The target is uracil phosphoribosyltransferase from Haloquadratum walsbyi.

Target sequence: MPIEDRDNAYLITHALAKDTLSQLRDIETEQVAFRKGLVKLGRICGYEIIDGAMETEYAHVQTPLTETTGEQVSGLDNIVIVNVLRAATPFVEGLLKAFPRAKQGVISAGRDEAAGMNQDGMFPITIDYVKLPEITANDTVVVADPMLATGSTMCAVLDHVNDAAKSKPKNLFVLSAVSAPEGLLHVGSEFSSADLLTVAIDDYLDDEGYIVPGLGDAGDRAFRTV

Starting binder sequence: GKEEYEEVKAAVKKVLEDSDVDEDDIDELMELFDEYYEEFGDDDVDEDRLYFLFASIVYIYFGSPELAEKILKLA

Structure prediction before any mutation:
């Protein structure tokens, strides 16, 4: 099974996910290929969430020839995907291919880098916009951000998701392409009810808070910011 | 579909024009929207999803959330 349990995260080990991530890491991968790669990775990750974390049930199925039974995935009508602007959008588009009936929430969050890290090694976070659908106990929530560095942004996002929820969702996943060990520990310690999923756990954060080896800035690479 | 895409693009363009965004930036953003839509245009994409997409592109392009928030309010 492509999802592996690690101490503080679940690793998505699908061969095509790892191949796609290698293309995203490659400095020679240009904007369009990078953006398409994020979409592809989001789709694969969505399929892996379905296979690894969602239940199936048997249902009656009428074929053109006869009645039979088939397996159906439970809860596909109750998916909420939270898009953590700005870089998550292509990744979320991939998730939406796996979960076409999902509702989408949007949270705009960023680090206040001018303020620098606080004494706990965390950047102050600004939440600039929140639009979330209603979240209930029947929902599986996937909060998507391709990069999990210090975890500060994700903790702020998860605070807002939890505050907005009418009740605790059935599942709460945090999905990243690349995570630093520091960020996984930070989010995991603050939000024990969230299952952290990532394609790769990289080596460390550098002195400026960037993931190493990483893939650069996913937003800049996907959108050619000038 | 294509008709919805053109309506959303026109609405976003107006937000950018009303916000005094430079014409060269508007032109570049319109090209980025077209490139992105060609990649995803085969999907059954509604207007809200298009507004979220365009808002994220605009946010990344300018490095700040103000215009993106205006676009998100159209959704």
């Amino acid at each position: 099974m492509p999802i592996e349990d690690r101490d503080n995260a679940y690793l998505i080990t699908h061969a095509l996910a790892k191949d796609t991530l290698s293309q995203l890491r490659d400095i020679e991968t240009e904007q369009v290929a990078f953006r398409k790669g994020l979409v592809k990775l989001g789709r694969i990750c969505g399929y892996e969430i379905i296979d690894g974390a969602m239940e199936t049930e048997y249902a009656h199925v009428q074929t053109p020839l006869t009645e039979t039974t088939g397996e159906q995935v439970s809860g596909l009508d109750n998916i909420v995907i939270v898009n953590v602007l700005r870089a998550a959008t292509p990744f979320v588009e991939g998730l939406l291919k796996a979960f076409p009936r999902a509702k989408q929430g949007v949270i705009s969050a960023g680090r206040d880098e001018a303020a620098g890290m606080n004494q706990d090694g965390m950047f102050p976070i600004t939440i600039d916009y929140v639009k979330l659908p209603e979240i209930t106990a029947n929902d599986t929530v996937v909060v998507a951000d391709p990069m999990l560095a210090t975890g500060s942004t994700m903790c702020a996002v998860l605070d807002h998701v939890n505050d907005a929820a009418k009740s605790k969702p059935k599942n709460l996943f945090v999905l990243s392409a690349v995570s630093a060990p520091e960020g996984l520990l930070h989010v995991g310690s603050e939000f024990s009810s969230a299952d952290l999923l990532t394609v790769a756990i990289d080596d460390y954060l550098d002195d400026e808070g960037y993931i190493v080896p990483g893939l650069g800035d996913a937003g800049d690479r996907a959108f050619r910011t000038v | 579909g294509k008709e919805e895409y053109e309506e959303v693009k026109a609405a976003v363009k107006k937000v950018l024009e009303d916000s005094d965004v430079d014409e060269d930036d508007i032109d570049e953003l319109m090209e980025l929207f077209d490139e992105y839509y060609e990649e995803f245009g085969d999907d059954d994409v509604d207007e809200d999803r298009l507004y979220f997409l365009f808002a994220s592109i605009v946010y990344i392009y300018f490095g700040s959330p103000e215009l993106a928030e205006k676009i998100l309010k159209l959704a």

All structures and outcomes here are computed predictions, plausible but untested by experiment.

## G41->M and L53->F

The starting binder has no reliable placement on the target, so its loop residue G41 and helix 3 residue L53 have no assignable partners. Would you expect G41->M and L53->F together to loosen its hold?

No, they are predicted to tighten it, and this mutant becomes the incumbent, the design to beat. M41 grazes the target's E93 and K97, and F53 also brushes E93. Such light contacts explain little, and neither swap can be credited alone.

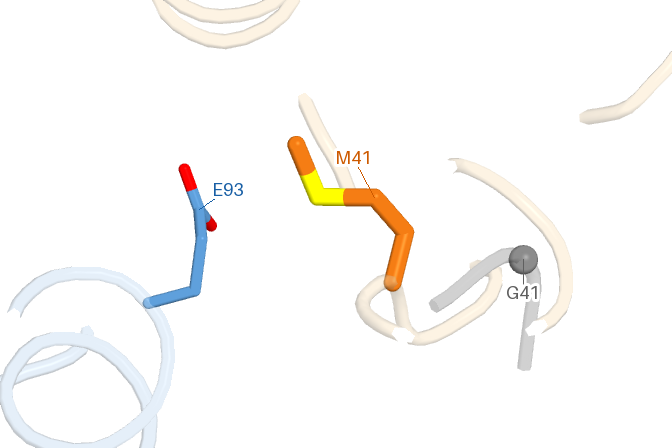
G41->M near target E93, with the old binder laid onto the new pose; the old side chain is gray, the new one orange and target residues blue. The close-ups each come from a single predicted structure, whose polar contacts are dashed; the discussion ignores those that don't recur across predictions.

## L74->A

Binder residue L74, in helix 4, makes no lasting contact with the target. Does the binder bind better with L74->A?

Yes, predicted binding is better, and the swap is kept. A74 has no lasting partner either, so contacts do not explain the gain.

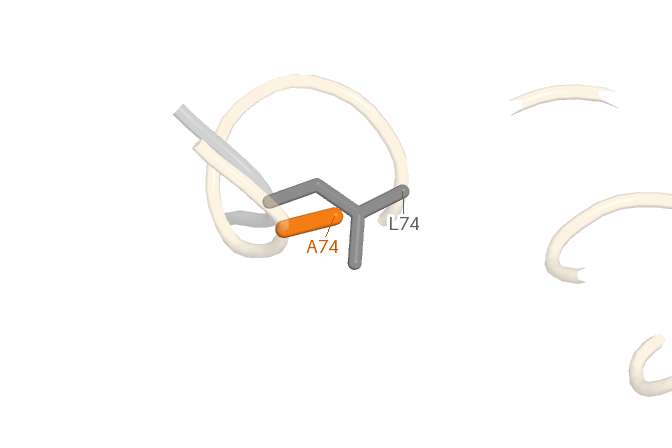
L74->A, with no target residue close enough to draw.

## E39->F

In binder helix 2, E39 forms a salt bridge with the target's R35 and rests against its K36. How does E39->F look for binding?

Poor; modelled binding deteriorates, and E39 stays. The ring lies against target R35, V39 and P90, with a backbone hydrogen bond to K97, but the binder shifts and its F40 loses those same three packing partners. The new ring probably just displaces its neighbor, at the cost of a salt bridge.

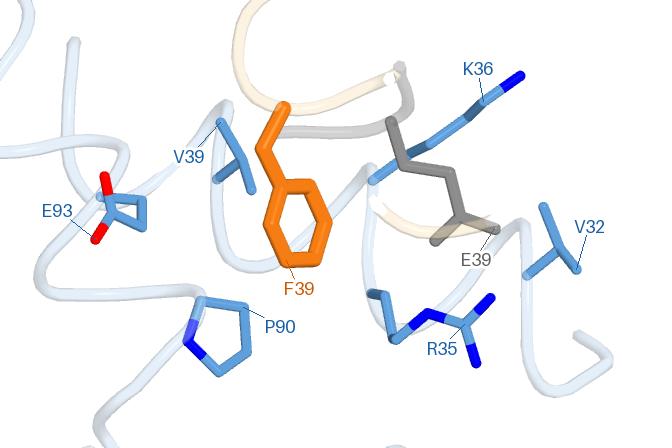
E39->F with target V32, R35, K36, V39, P90 and E93.

## S56->A

S56, in binder helix 3, lightly contacts the target's N83, L85, T89 and V106. Would you expect S56->A to loosen the hold?

Yes, the predicted hold loosens greatly, and the swap is dropped. The mutant has no dependable placement on the target. Alanine lacks only serine's hydroxyl, so that group may matter more than its faint contacts suggest.

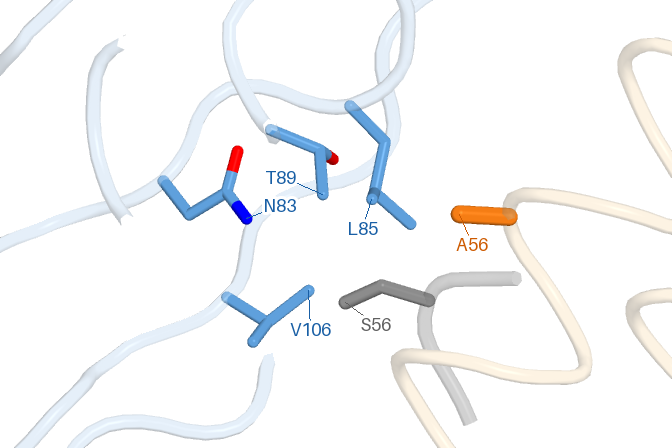
S56->A with target N83, L85, T89 and V106.

## F40->D

F40, in binder helix 2, nestles against target R35, V39, P90 and E93, with a backbone hydrogen bond to K97. Does the binder bind better with F40->D?

No, it is predicted to bind far worse, and the incumbent stands. No reliable docking position remains. A short, charged aspartate probably cannot cover the nonpolar surface of target V39 and P90, and E93 may repel it.

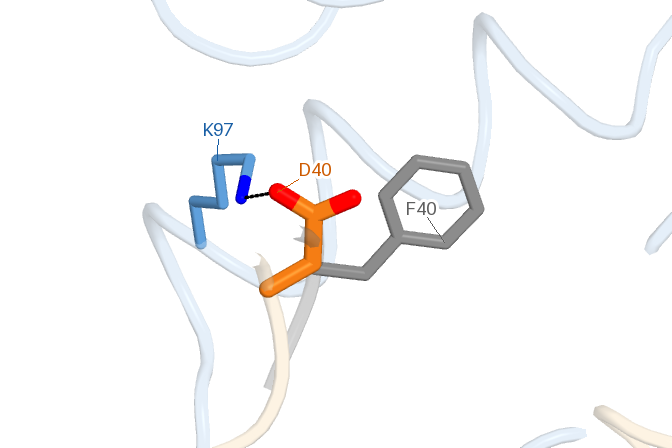
F40->D with target K97, the old binder laid onto the new pose.

## Y36->E

Y36, also in binder helix 2, leans on the target's R35 and F223. How does Y36->E look for binding?

Very poor; computed binding falls sharply, so Y36 stays. Again the binder cannot be placed with any certainty. Glutamate could pair with arginine, but it likely cannot replace a broad ring that meets both target residues.

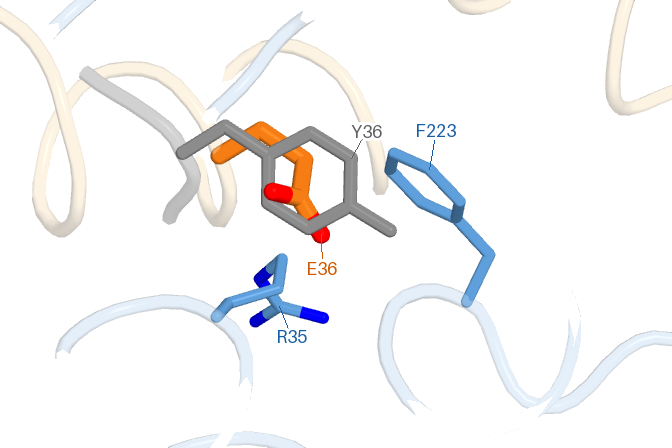
Y36->E with target R35 and F223.

## F52->V

From binder helix 3, F52 lies across the target's strand residues Q104, V106 and K131. Would you expect F52->V to loosen the hold?

Yes, the modelled hold is far looser, and F52 is retained. Valine still meets Q104 and V106 but misses K131. Elsewhere, new hydrogen bonds form, while binder E35 loses its salt bridge to target R35. Valine seems too small to cover the strands as the ring does.

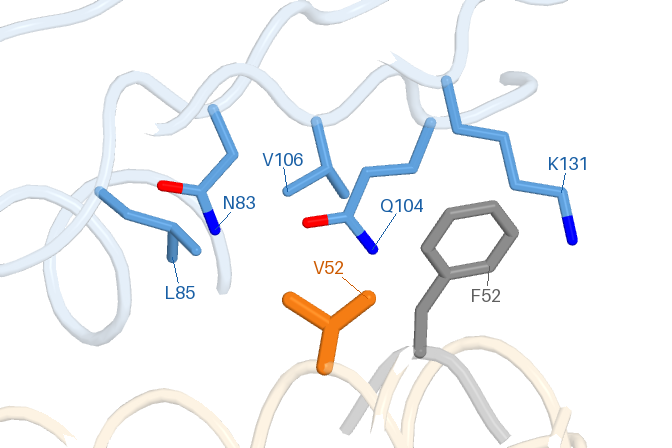
F52->V with target N83, L85, Q104, V106 and K131.

## P65->A

P65, in binder helix 4, sits against target D128 and Y129. Does the binder bind better with P65->A?

No, predicted binding is about the same, and the incumbent stays. Alanine keeps only D128, while contacts appear elsewhere, including a salt bridge from binder E35 to target R224. The gains may offset the loss, or proline may contribute little.

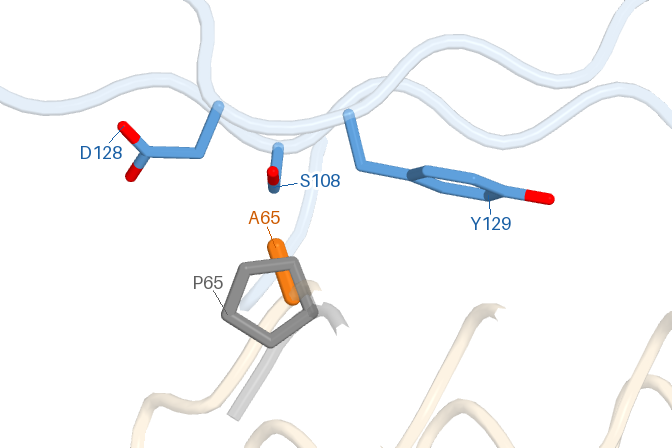
P65->A with target S108, D128 and Y129.

## E69->D

E69, further along binder helix 4, rests on the target's Y129. How does E69->D look for binding?

Promising: predicted binding improves, and D69 joins the incumbent. Aspartate stays against Y129 and adds a hydrogen bond to it, although binder F52 loses touch with target K131. With the charge unchanged, the shorter side chain probably positions its carboxylate better.

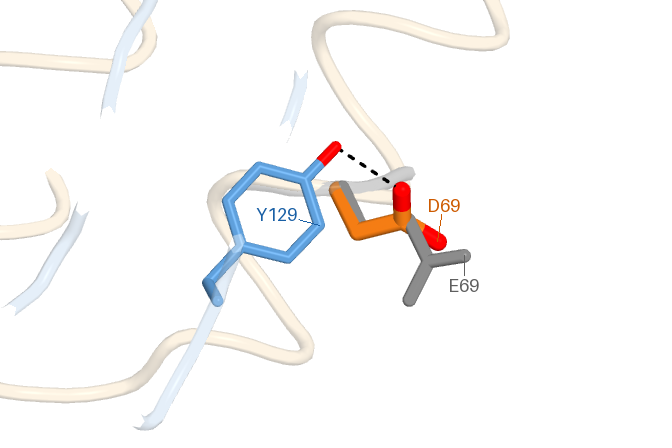
E69->D with target Y129.

## F52->I

The binder's F52 now contacts target Q104 and V106. Would you expect F52->I to loosen the hold?

Yes, the computed hold weakens greatly, and the swap is discarded. Isoleucine reaches only Q104, and among other changes binder I60 parts from target T89. As with valine, being hydrophobic seems insufficient; a branched chain may fit these strands less well than a flat ring.

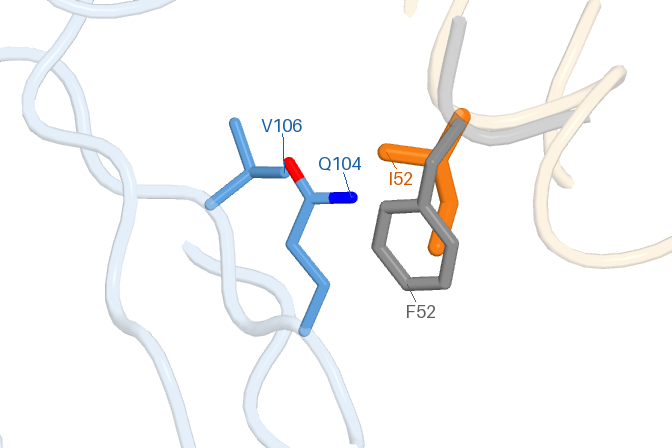
F52->I with target Q104 and V106.

## F40->M and M41->L

Binder F40 covers target R35, V39, P90 and E93, while M41 in the adjoining loop skims E93 and K97. Does the binder bind better with F40->M and M41->L?

Yes, slightly better in the prediction, and both swaps carry forward. M40 keeps the ring's partners and the backbone hydrogen bond to K97. Binder L41 and F53 settle against target E93, though binder Y59 loses a hydrogen bond to target S108. Methionine apparently supplies the nonpolar bulk that aspartate lacks, but the small gain cannot be assigned to either swap.

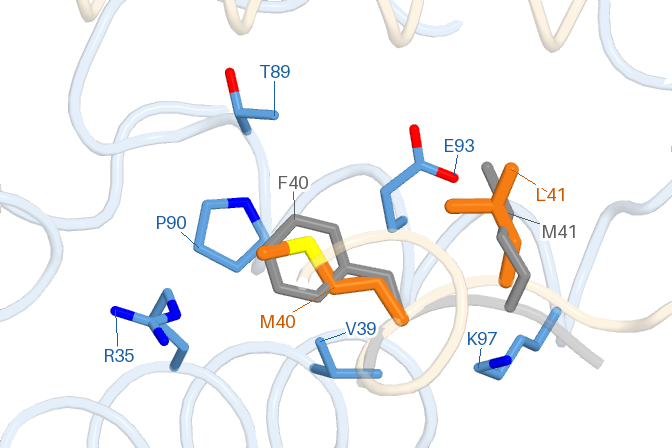
F40->M and M41->L with target R35, V39, T89, P90, E93 and K97.

## Y36->E alongside M40 and L41

In the new incumbent, Y36 still lies against target R35 and F223. How does Y36->E look in this setting?

Very poor; expected binding deteriorates steeply, and Y36 remains. Glutamate forms a salt bridge with R35 but gives up F223. The binder shifts, its E39 loses its own bridge to target R35, and its M40 leaves that arginine too. The new charge seems to compete for a partner already well served.

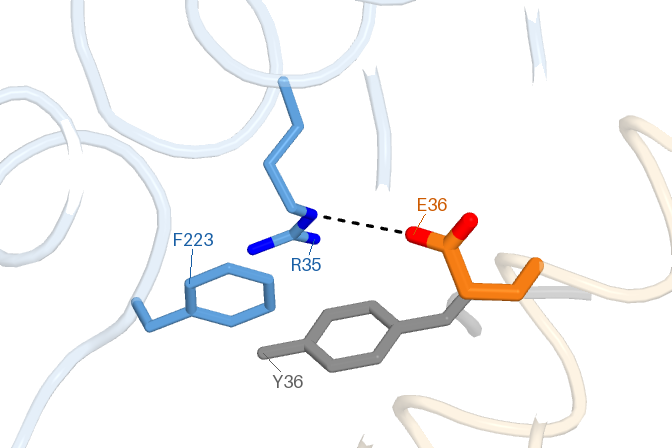
Y36->E beside target R35 and F223.

## S56->T

At this point the binder's S56 sits against target T89. Would you expect S56->T to loosen the hold?

No, it tightens the predicted hold, and this mutant takes over as incumbent. T56 only brushes target N83, L85, T89 and V106. Around it, binder F52 gains target G105 while losing K131, and binder Y59 regains its hydrogen bond to S108 and meets Y129, which binder L72 leaves. Threonine keeps the hydroxyl and adds a methyl group, perhaps seating helix 3 more favorably.

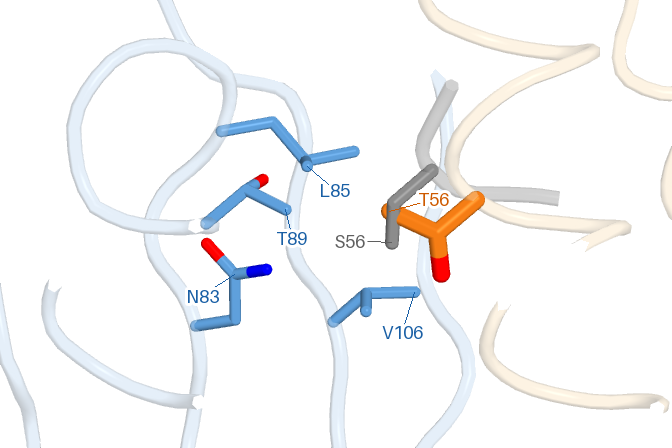
S56->T with target N83, L85, T89 and V106.

## F52->V alongside T56

The binder's F52 now spans target Q104, G105 and V106. Does the binder bind better with F52->V here?

No, modelled binding is worse, and the ring stays. Valine scarcely reaches Q104 and V106. Binder T56 settles onto target T89, but binder I60 loses both L85 and T89. This suggests that the ring also helps position the rest of its helix.

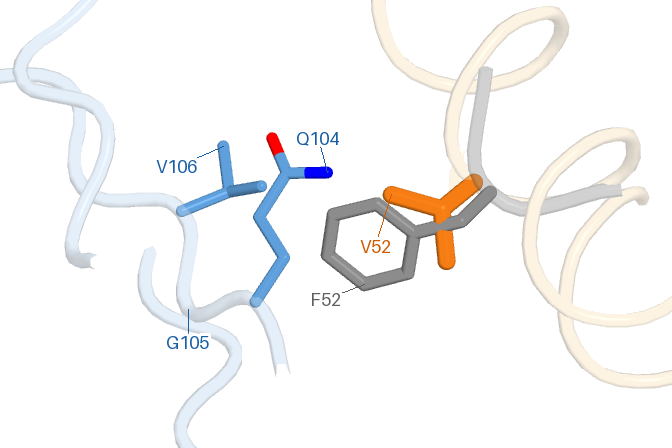
F52->V with target Q104, G105 and V106.

## L41->M and T56->E

Binder L41 rests on target E93, and binder T56 lightly meets target N83, L85, T89 and V106. How do L41->M and T56->E together look for binding?

Very poor; predicted binding drops sharply, and neither swap is kept. M41 only grazes E93 and K97. E56 forms a hydrogen bond with N83 but brings its negative charge near E93, and binder D69 loses its hydrogen bond to target Y129. Repulsion is a plausible cause, though the effects of the two swaps cannot be separated.

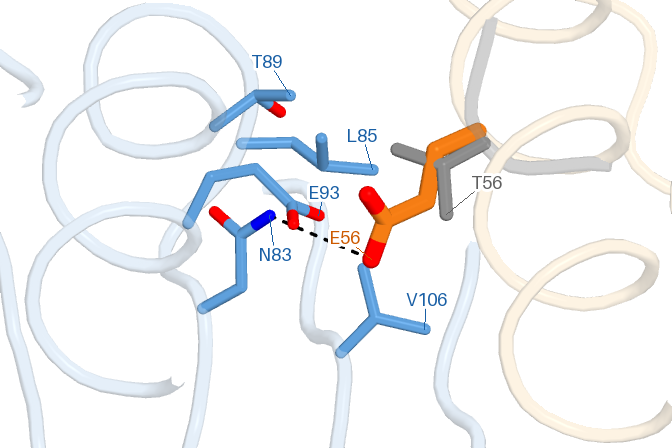
T56->E with target N83, L85, T89, E93 and V106.

## What the target wants

The best design is the S56->T mutant, predicted to bind far better than the start. Altogether it carries F40->M, G41->L, L53->F, S56->T, E69->D and L74->A.

Final binder sequence: GKEEYEEVKAAVKKVLEDSDVDEDDIDELMELFDEYYEEMLDDDVDEDRLYFFFATIVYIYFGSPELADKILKAA

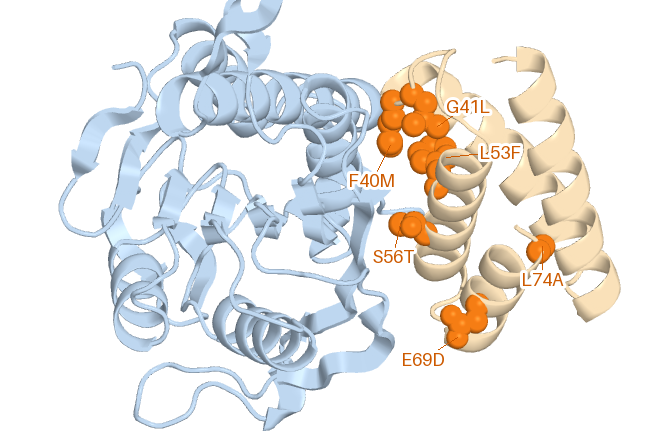
The final complex, with the target pale blue, the binder pale orange and side chains that differ from the start as orange spheres.

In binder helix 2, the predictions favor an aromatic residue at 36 against target R35 and F223, and a large nonpolar one, methionine or phenylalanine, at 40 over target V39 and P90. Acidic residues surround them: binder E35 and E39 pair with target R35, and D42 in the following loop pairs with target K97.

In helix 3, they favor phenylalanine at 52 on the target's Q104 to V106 strand, and a small hydroxyl-bearing residue at 56, preferably threonine. Binder Y59 and I60 extend the interface around target L85, though neither is tested by a swap. In helix 4, they favor aspartate at 69, which in the final model forms a hydrogen bond with target Y129 and a salt bridge with K131.

The predictions argue against acids at binder positions 36 and 40, phenylalanine at 39, valine or isoleucine at 52, and alanine or probably glutamate at 56. A new salt bridge or hydrogen bond appears to be a poor trade when it disturbs the packing around it.